# Designing an antibody against a Pseudomonas SgcJ/EcaC family oxidoreductase

Target sequence: MKGITLLALLALPFAAHATPQCPAKPDVASLFDRWNAALLTGEPAQVAATYGADAVLLPTLSNRVRMTHDERLDYFQHFLANKPSGRIVSRTSQAACDSALDAGIYEFTFATTGETVQARYSFNYRWDGQQWLIASHHSSLMPEAAH

Starting antibody Fv, with each chain numbered sequentially: VH: QVQLQQSDAELVKPGASVKISCKASGYSSIGIFMHWVKQKPEQGLEWIGYIIIEVGLTKYNEKFKGKATLTADKSSSTAYMQLNSLTSEDSAVYFCKMLSGKYWGQGTTLTVSS VL: DIVMTQSQKFMSTSLGNRVSVTCKASQNIGNKLAWFQQKPGQSPKTLIYSASSRQSGVPDRFTGSGSGTDFTLTINNVQSEDLAEYFCQQNDNGRYTFGGGTKLEIK

This is the structural model for those sequences.
């Protein structure tokens, strides 16, 4: 076997790895609106579909971290029972090539109860090659009493 | 089907404490706001507070701070309300409820009598 | 605190009639109002949430209306089983306050 042939084989694998260009930066407000619209459907599967396959959910109303599709589906099956809707109270956002951050305070209103809950949130989004999906979502209750 | 089962009626002396339980069955403990409500004859209904069973976070009506203490055992989906320093004014029926009153416990009658 | 006022403590009616129970909030609460029914010796039961939304299993002869400060529960075609006390409750400010109740008697 010629040494040129071995180097060409090694070079071909390296040359075959194309670097994709960055997608257009997302409008993070529209990504939140998509997730919030999914809540309004009342269908847990639609909410779970906004998360990537390996997404991590640290939910507002449960101590359990959700690491799988089924675990996230289970959380939203119960969370949607009181017909929640969200609104942004404050937002900070950042975007990079294939990731975006949306963080701040949002408020849920539960239509069946009239209860409201504010939480500090972060959404980390990842471009998967076709769409922006939630890679990590953290939501924590406000620790200080509201007056 | 969700059911809320409260502990039995209590007859107690002034100055004592009592702990009333409310067990939720047929429902996951995730996101349960368990509310407590006091009802005296002819005086209507008063909201005491709630506990989020999964995380132990409580919110009280200011009138009942120091009188009521809300706790929970998330493994059994059971909420508790302790009432301290009992007087005749604490004689009432106490309800637990969740999902804005879609599910109510049967009530626990507390009688404070010497 | 948001004060909920039910100005009539007692109402009397006959089978088949329409009756309206009113509730007034001391400030604008939007649609964040519920109606409860309590039959003698029983736990309260939710009839209406979000001012006008009927809870599952509640007959359609019960309707809720109003927003802001003035709210009404209407009972059409009153039945004998409607003998109860009716309470409004607000849930707008993270505190929950009840109206004083309206007792419905059926002649």
């Amino acid at each position: 076997m010629k040494g040129i042939t071995l180097l060409a084989l090694l070079a071909l694998p390296f040359a075959a790895h194309a670097t994709p260009q960055c997608p257009a930066k997302p409008d993070v407000a529209s990504l939140f609106d998509r997730w919030n619209a999914a809540l309004l459907t009342g269908e847990p599967a639609q909410v779970a579909a906004t998360y990537g396959a390996d997404a991590v959910l640290l939910p507002t109303l449960s101590n359990r971290v959700r690491m799988t599709h089924d675990e996230r589906l289970d959380y939203f099956q119960h969370f949607l029972a009181n017909k929640p809707s969200g609104r942004i109270v404050s937002r900070t956002s950042q975007a990079a090539c294939d990731s975006a951050l949306d963080a701040g305070i949002y408020e849920f209103t539960f239509a069946t109860t009239g209860e409201t809950v504010q939480a500090r949130y972060s959404f980390n989004y990842r471009w998967d090659g076709q769409q922006w999906l939630i890679a990590s979502h953290h939501s924590s209750l406000m620790p200080e009493a509201a007056h | 089907q969700v059911q809320l089962q409260q502990s039995d009626a209590e007859l107690v002396k002034p100055g004592a404490s009592v702990k009333i339980s409310c067990k939720a069955s047929g429902y996951s403990s995730i996101g349960i706001f368990m509310h407590w409500v006091k009802q005296k004859p002819e005086q209507g209904l008063e909201w005491i507070g709630y506990i989020i069973i999964e995380v132990g976070l409580t919110k009280y009506n200011e009138k009942f701070k120091g009188k009521a203490t809300l706790t929970a055992d998330k493994s059994s989906s059971t909420a508790y309300m302790q009432l301290n320093s009992l007087t005749s004014e604490d004689s009432a029926v106490y309800f637990c409820k969740m999902l804005s009153g879609k599910y109510w416990g049967q009530g626990t009658t507390l009688t404070v009598s010497s | 605190d948001i004060v909920m006022t039910q100005s009539q403590k007692f109402m009397s009616t006959s089978l088949g009639n329409r009756v309206s129970v009113t509730c007034k909030a001391s400030q604008n609460i939007g649609n964040k109002l519920a109606w409860f029914q309590q039959k003698p010796g029983q736990s309260p039961k939710t009839l209406i949430y979000s001012a006008s939304s009927r809870q599952s299993g509640v007959p359609d002869r019960f309707t809720g209306s109003g927003s802001g400060t003035d709210f009404t529960l209407t009972i059409n075609n009153v039945q004998s089983e409607d003998l109860a006390e009716y309470f409004c409750q607000q849930n707008d400010n993270g505190r929950y306050t009840f109206g004083g109740g309206t007792k419905l008697e059926i002649k």

All structures and effects described here were computed, not measured.

## Heavy-chain Val55→Asp + Ser100→Tyr

This mutant was predicted to bind more weakly than the starting design. It put a negative charge in CDR-H2 and a large aromatic ring in CDR-H3. Neither antibody had a reliable pose on the target, so contacts could not explain the loss.

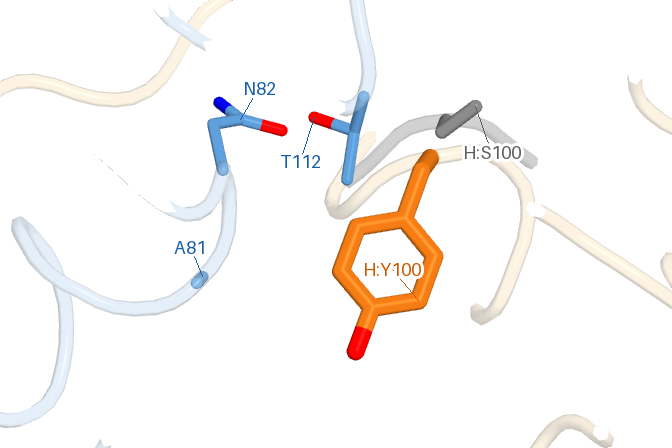
Heavy-chain Ser100→Tyr with target Ala81, Asn82 and Thr112, the old binder overlaid on the new pose (old side chain gray, new orange, target blue). Dashes in these pictures mark polar contacts in a single prediction; the description keeps to bonds found in a majority of the models.

## Heavy-chain Phe33→His + Val55→Arg + light-chain Ser50→Ala

The predicted effect was negative. Hydrophobic residues in CDR-H1 and CDR-H2 became polar or charged, and CDR-L2 lost a hydroxyl. The placement of the antibody remained uncertain.

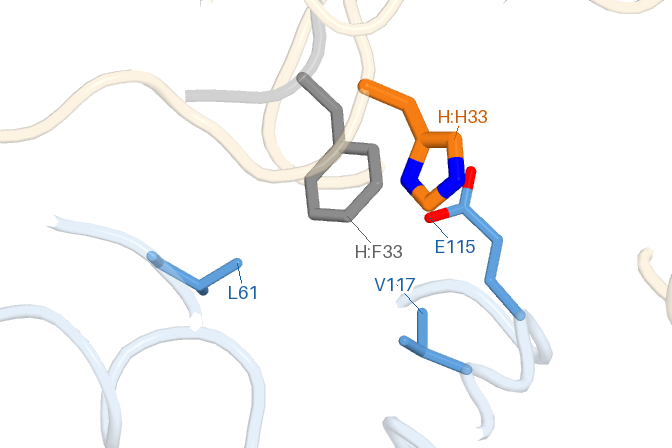
Heavy-chain Phe33→His with target Leu61, Glu115 and Val117.

## Heavy-chain Ser28→Asn + light-chain Tyr49→Leu

This pair was predicted to be deleterious. It added an amide to CDR-H1 and removed an aromatic ring from the light-chain framework, without producing a dependable complex.

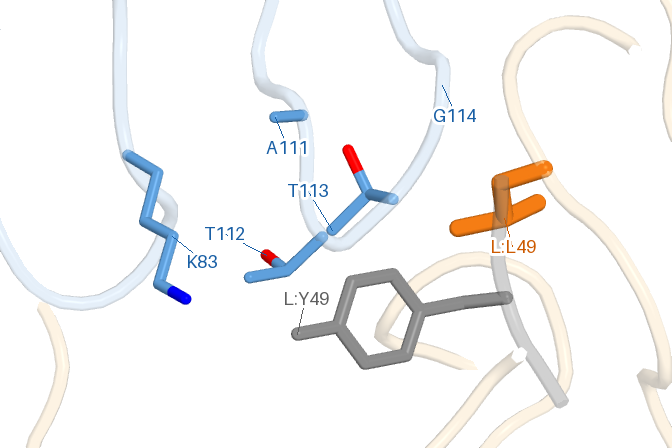
Light-chain Tyr49→Leu with target Lys83 and Ala111 through Gly114.

## Heavy-chain Phe33→Arg + Leu99→Ile

These substitutions gave a predicted loss. Arginine put a flexible, charged side chain in place of the CDR-H1 ring, while isoleucine moved a branch closer to the CDR-H3 backbone. No clear binding mode emerged.

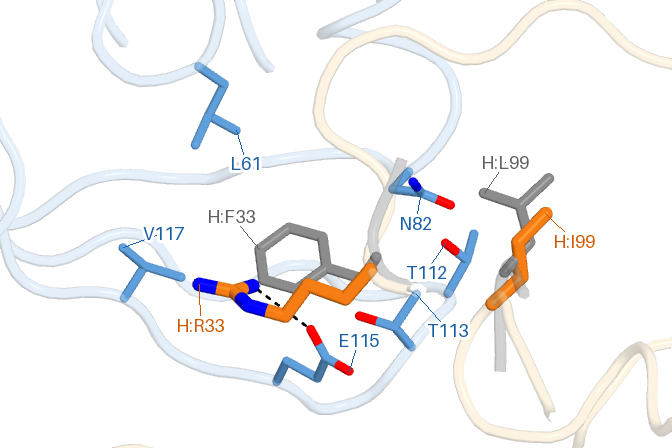
Heavy-chain Phe33→Arg + Leu99→Ile with target Leu61, Asn82, Thr113, Glu115 and Val117.

## Heavy-chain Ser28→Leu + Phe33→Ser + light-chain Tyr96→Phe

Weaker binding was predicted, and the pose stayed unresolved. Every mutant that replaced heavy-chain Phe33 had now lost ground. That suggested the ring was useful, although it had never been changed alone.

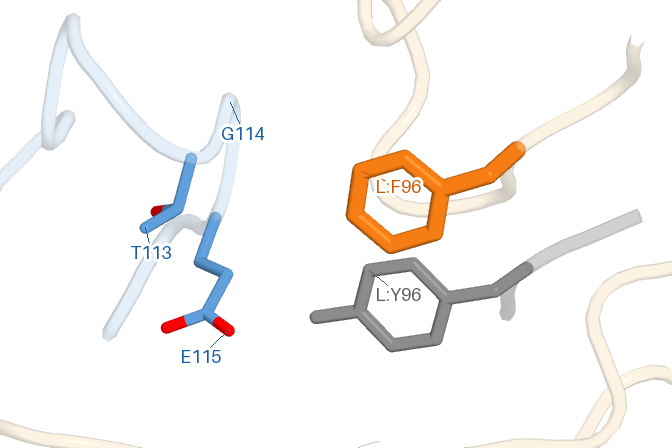
Light-chain Tyr96→Phe with target Thr113, Gly114 and Glu115.

## Heavy-chain Ile32→Val + Glu54→Asp + light-chain Tyr96→Leu

The predicted effect of this combination was negative. It shortened side chains in CDR-H1 and CDR-H2 and removed a ring from CDR-L3. There was no trustworthy interface from which to read a cause.

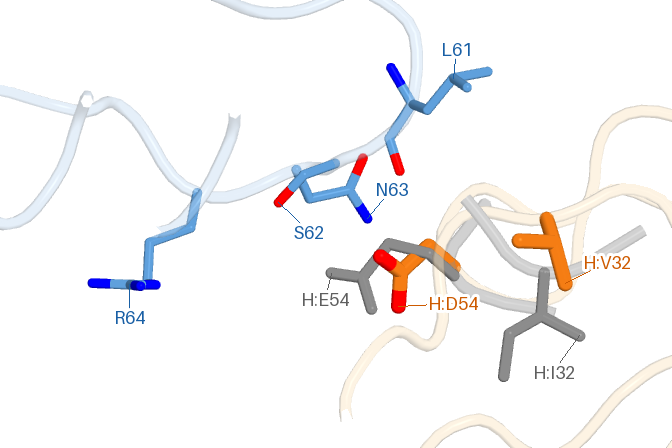
Heavy-chain Glu54→Asp + Ile32→Val with target Leu61, Ser62, Asn63 and Arg64.

## Light-chain Lys32→Ser + Asn91→Ser

This mutant was predicted to be deleterious. The serines reduced the reach of polar groups in CDR-L1 and CDR-L3, and docking was still ambiguous. The starting design remained the current lead.

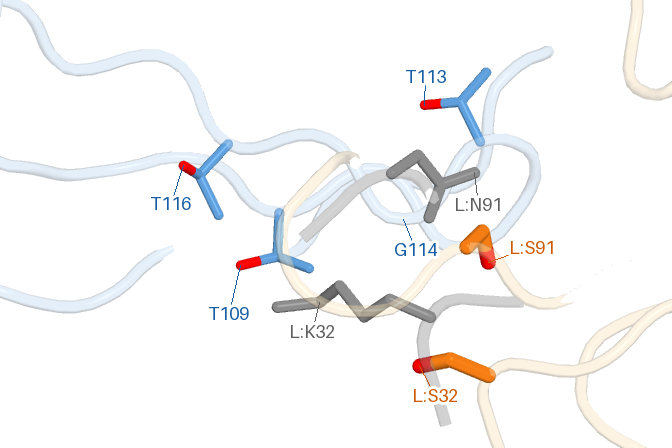
Light-chain Asn91→Ser + Lys32→Ser with target Thr109, Thr113, Gly114 and Thr116.

## Heavy-chain Leu57→Tyr + light-chain Asn93→Gly

This pair brought a large predicted gain and became the current lead. The antibody now had a defined pose, with heavy-chain Tyr57 in CDR-H2 resting against target Leu141, a strand residue. A broad aromatic face is well suited to covering such a hydrophobic side chain.

Light-chain Gly93 made no consistent contact. Tyrosine was therefore the more obvious contributor, but glycine could have helped by letting CDR-L3 change shape.

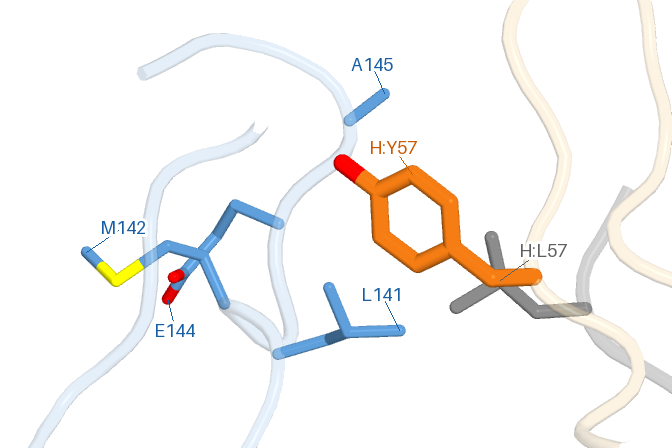
Heavy-chain Leu57→Tyr with target Leu141, Met142, Glu144 and Ala145.

## Heavy-chain His35→Lys + Tyr50→Ser + Leu99→Gln

The mutant was predicted to bind more weakly than the current lead. Heavy-chain His35 had both packed against and hydrogen-bonded to target Glu115. Lysine kept only the packing, despite its complementary charge. Heavy-chain Ser50 made its own hydrogen bond to Glu115, where tyrosine had just grazed target Thr116 and Val117. Heavy-chain Gln99, like leucine, made only marginal contact.

Elsewhere, heavy-chain Val55 reached target Leu141 and Lys59 bonded to target Thr116, while light-chain Tyr49 left target Ala111. The new contacts did not add up to an improvement, perhaps because histidine held the glutamate in a better geometry.

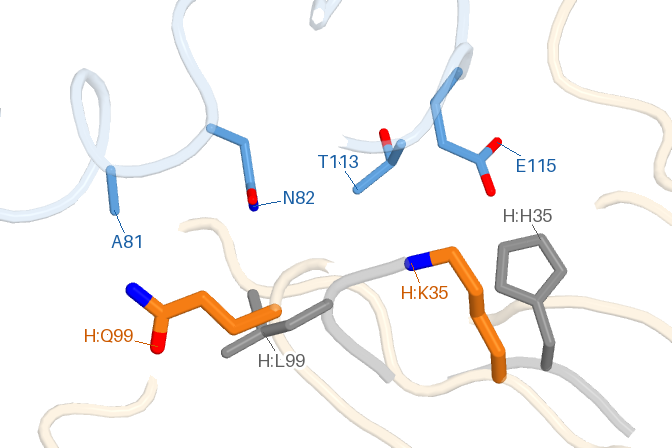
Heavy-chain His35→Lys + Leu99→Gln with target Ala81, Asn82, Thr113 and Glu115.

## Heavy-chain Ser28→Asn + Leu99→Ser

The predicted effect was positive, and both substitutions were carried forward. Heavy-chain Ser28 had only brushed target His78, on a helix, whereas the longer asparagine packed against it and formed a hydrogen bond. Asn28 had earlier appeared in a losing mutant, with a different partner and background.

In CDR-H3, Leu99 had made little contact with target Asn82 and Thr113. Serine settled against Thr113 and hydrogen-bonded to target Glu115. A small polar residue may have let the loop approach more closely than leucine, isoleucine or glutamine, though none of these comparisons isolated the position.

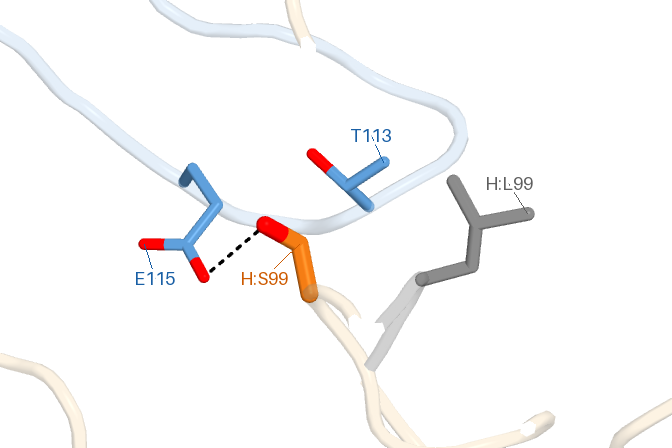
Heavy-chain Leu99→Ser with target Thr113 and Glu115, the old binder overlaid on the new pose.

## Heavy-chain Ser100→Ala + Gly101→Trp + light-chain Lys32→Arg

This mutant was predicted to bind more tightly and became the current lead. Heavy-chain Ser100 had skimmed target Thr112 and Thr113, and Gly101 had made no stable contact. Now Ala100 and Trp101 both formed backbone-to-backbone hydrogen bonds with target Thr113, in the loop leading into a strand. Alanine also packed on target Gly114 and Glu115 and bonded to the latter through its backbone. Tryptophan covered Thr113 and Gly114, where glycine's lack of a side chain leaves room for a ring.

Light-chain Arg32 only lightly touched target Thr109 and Thr116, much as lysine had touched Thr116, and heavy-chain Ile52 lost its packing on target Leu61. The closer fit of CDR-H3 was the likeliest source of the gain.

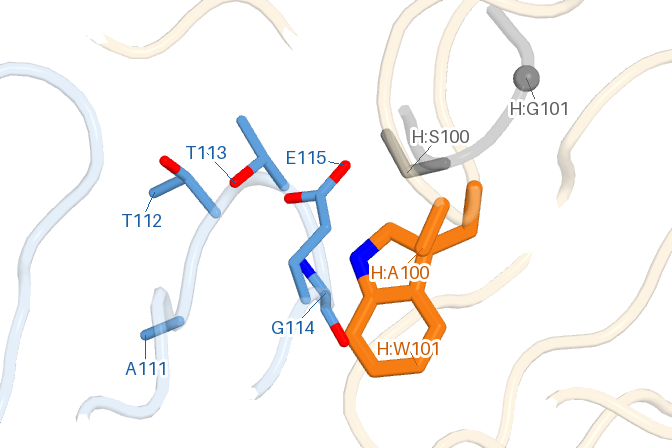
Heavy-chain Ser100→Ala + Gly101→Trp with target Ala111 through Glu115.

## Heavy-chain Phe33→Met + Tyr57→Ser

A large predicted loss followed. Heavy-chain Phe33 had packed against target Phe110, Glu115 and Val117, and methionine failed to keep Phe110. In the current lead, heavy-chain Tyr57 covered target Leu141 and Met142 and hydrogen-bonded to the Met142 backbone. Serine retained only a faint touch on Leu141, its hydroxyl presumably too close to its own backbone to stand in for tyrosine's.

Heavy-chain Val55 and Ala100 also lost packing, while His35 and Trp101 gained some. The result fitted an important role for the rings, particularly Tyr57, but did not separate them.

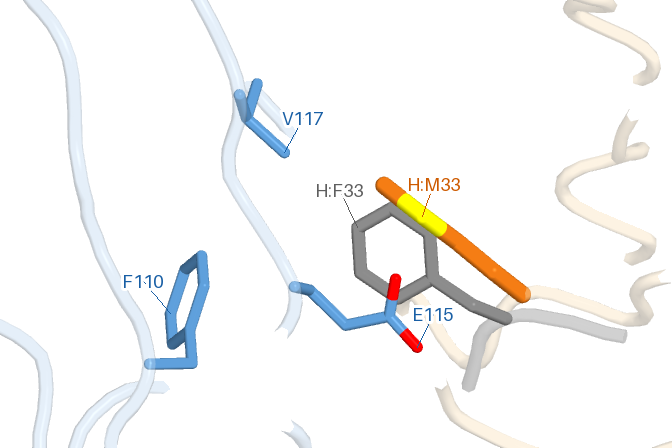
Heavy-chain Phe33→Met with target Phe110, Glu115 and Val117.

## Heavy-chain Ile32→Val + light-chain Asp92→Lys + Tyr96→Trp

These substitutions were predicted to be beneficial, and all were kept. Their own contacts did not explain why. Heavy-chain position 32 and light-chain position 92 had no lasting contact before or after. Light-chain Tyr96 had grazed target Gly114 through Thr116, and tryptophan grazed only Glu115.

The differences lay elsewhere. Heavy-chain Ser29 gained a hydrogen bond to target Asn82, His35 packed on target Glu115, and Ile52 returned to target Leu61. Meanwhile, heavy-chain Phe33 lost target Phe110, Ala100 stopped packing on Glu115, and light-chain Ser50 lost a hydrogen bond to the target Ala111 backbone. The substitutions may have acted indirectly by reseating the loops.

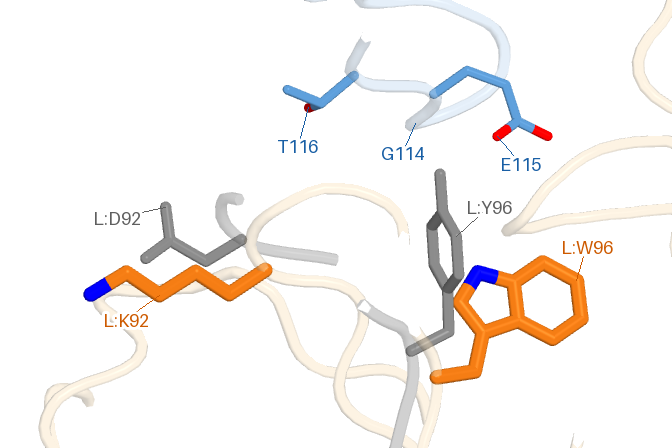
Light-chain Tyr96→Trp + Asp92→Lys with target Gly114, Glu115 and Thr116.

## Heavy-chain Ile30→Val + Val55→Thr

Though chemically modest, this pair was predicted to be deleterious. Heavy-chain Ile30 had spanned target Leu61, Tyr75 and His78, but valine, one carbon smaller, reached only His78. Heavy-chain Thr55 kept valine's packing on target Leu61 and Ser62, while packing on Asn63 gave way to a hydrogen bond from the antibody backbone. Heavy-chain Ile52 also slipped off Leu61. Thinner hydrophobic cover around that leucine plausibly accounted for the loss.

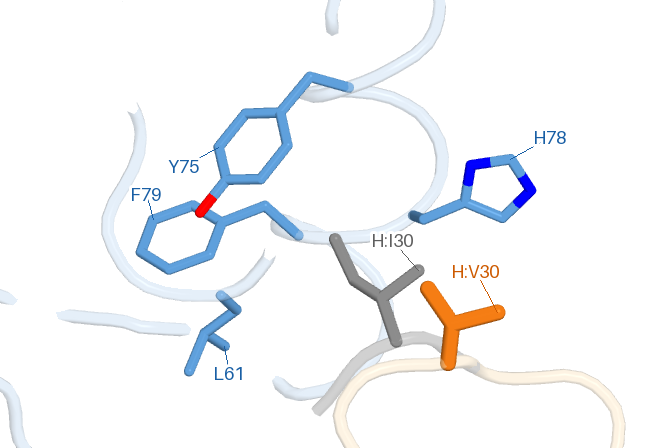
Heavy-chain Ile30→Val with target Leu61, Tyr75, His78 and Phe79.

## Light-chain Ser53→Thr + Lys92→Gln

This mutant was predicted to be neutral, and the current lead was retained. Neither the CDR-L2 nor the CDR-L3 position engaged the target consistently, before or after. The result suggested that a positive charge at light-chain position 92 was not essential.

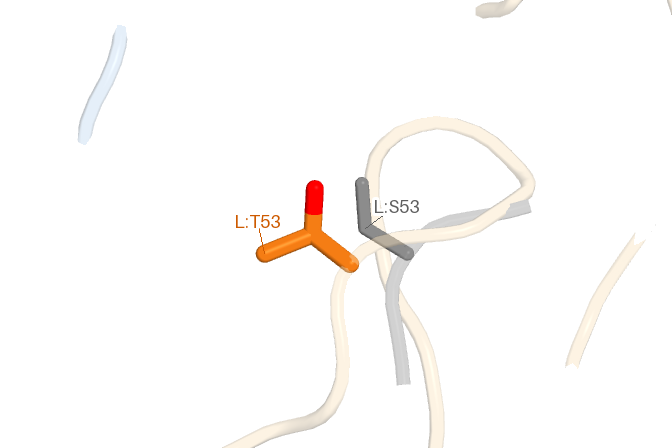
Light-chain Ser53→Thr, with no target residue close enough to be drawn.

## The final design

The best design carried heavy-chain Ser28→Asn + Ile32→Val + Leu57→Tyr + Leu99→Ser + Ser100→Ala + Gly101→Trp and light-chain Lys32→Arg + Asp92→Lys + Asn93→Gly + Tyr96→Trp. It had a confidently modelled interface and was predicted to bind far more tightly than the start.

Final sequence: VH: QVQLQQSDAELVKPGASVKISCKASGYNSIGVFMHWVKQKPEQGLEWIGYIIIEVGYTKYNEKFKGKATLTADKSSSTAYMQLNSLTSEDSAVYFCKMSAWKYWGQGTTLTVSS VL: DIVMTQSQKFMSTSLGNRVSVTCKASQNIGNRLAWFQQKPGQSPKTLIYSASSRQSGVPDRFTGSGSGTDFTLTINNVQSEDLAEYFCQQNKGGRWTFGGGTKLEIK

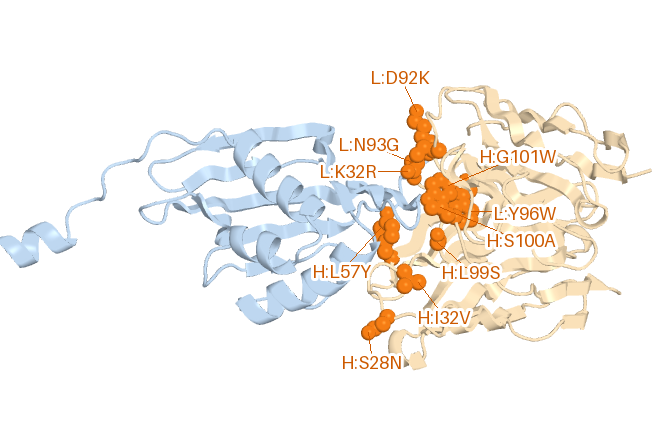
The final complex, with the target pale blue, the antibody pale orange and side chains that differ from the start as orange spheres.

## What this target wants from a binder

The predictions favored a close, largely backbone-mediated fit along target Thr113 to Glu115. Small residues at heavy-chain positions 99 and 100, followed by Trp101, supplied it. Heavy-chain His35 hydrogen-bonded to Glu115, while light-chain Arg32 and Asn91 bonded to the Gly114 backbone, with Arg32 also reaching target Thr116.

Around that center, they favored aromatic and aliphatic cover: heavy-chain Tyr57 on target Leu141 and Met142, Phe33 on target Glu115 and Val117, and Ile30, Ile52 and Val55 around target Leu61. Polar links completed the final interface, with heavy-chain Ser29 bonded to target Asn82 and framework Lys65 in a salt bridge with target Glu144.

The predictions argued against removing the rings at heavy-chain positions 33 and 57, trimming or polarizing the residues around target Leu61, and assuming that a lysine near target Glu115 would improve on histidine. Because substitutions always came in groups, these preferences remain inferences about the individual positions.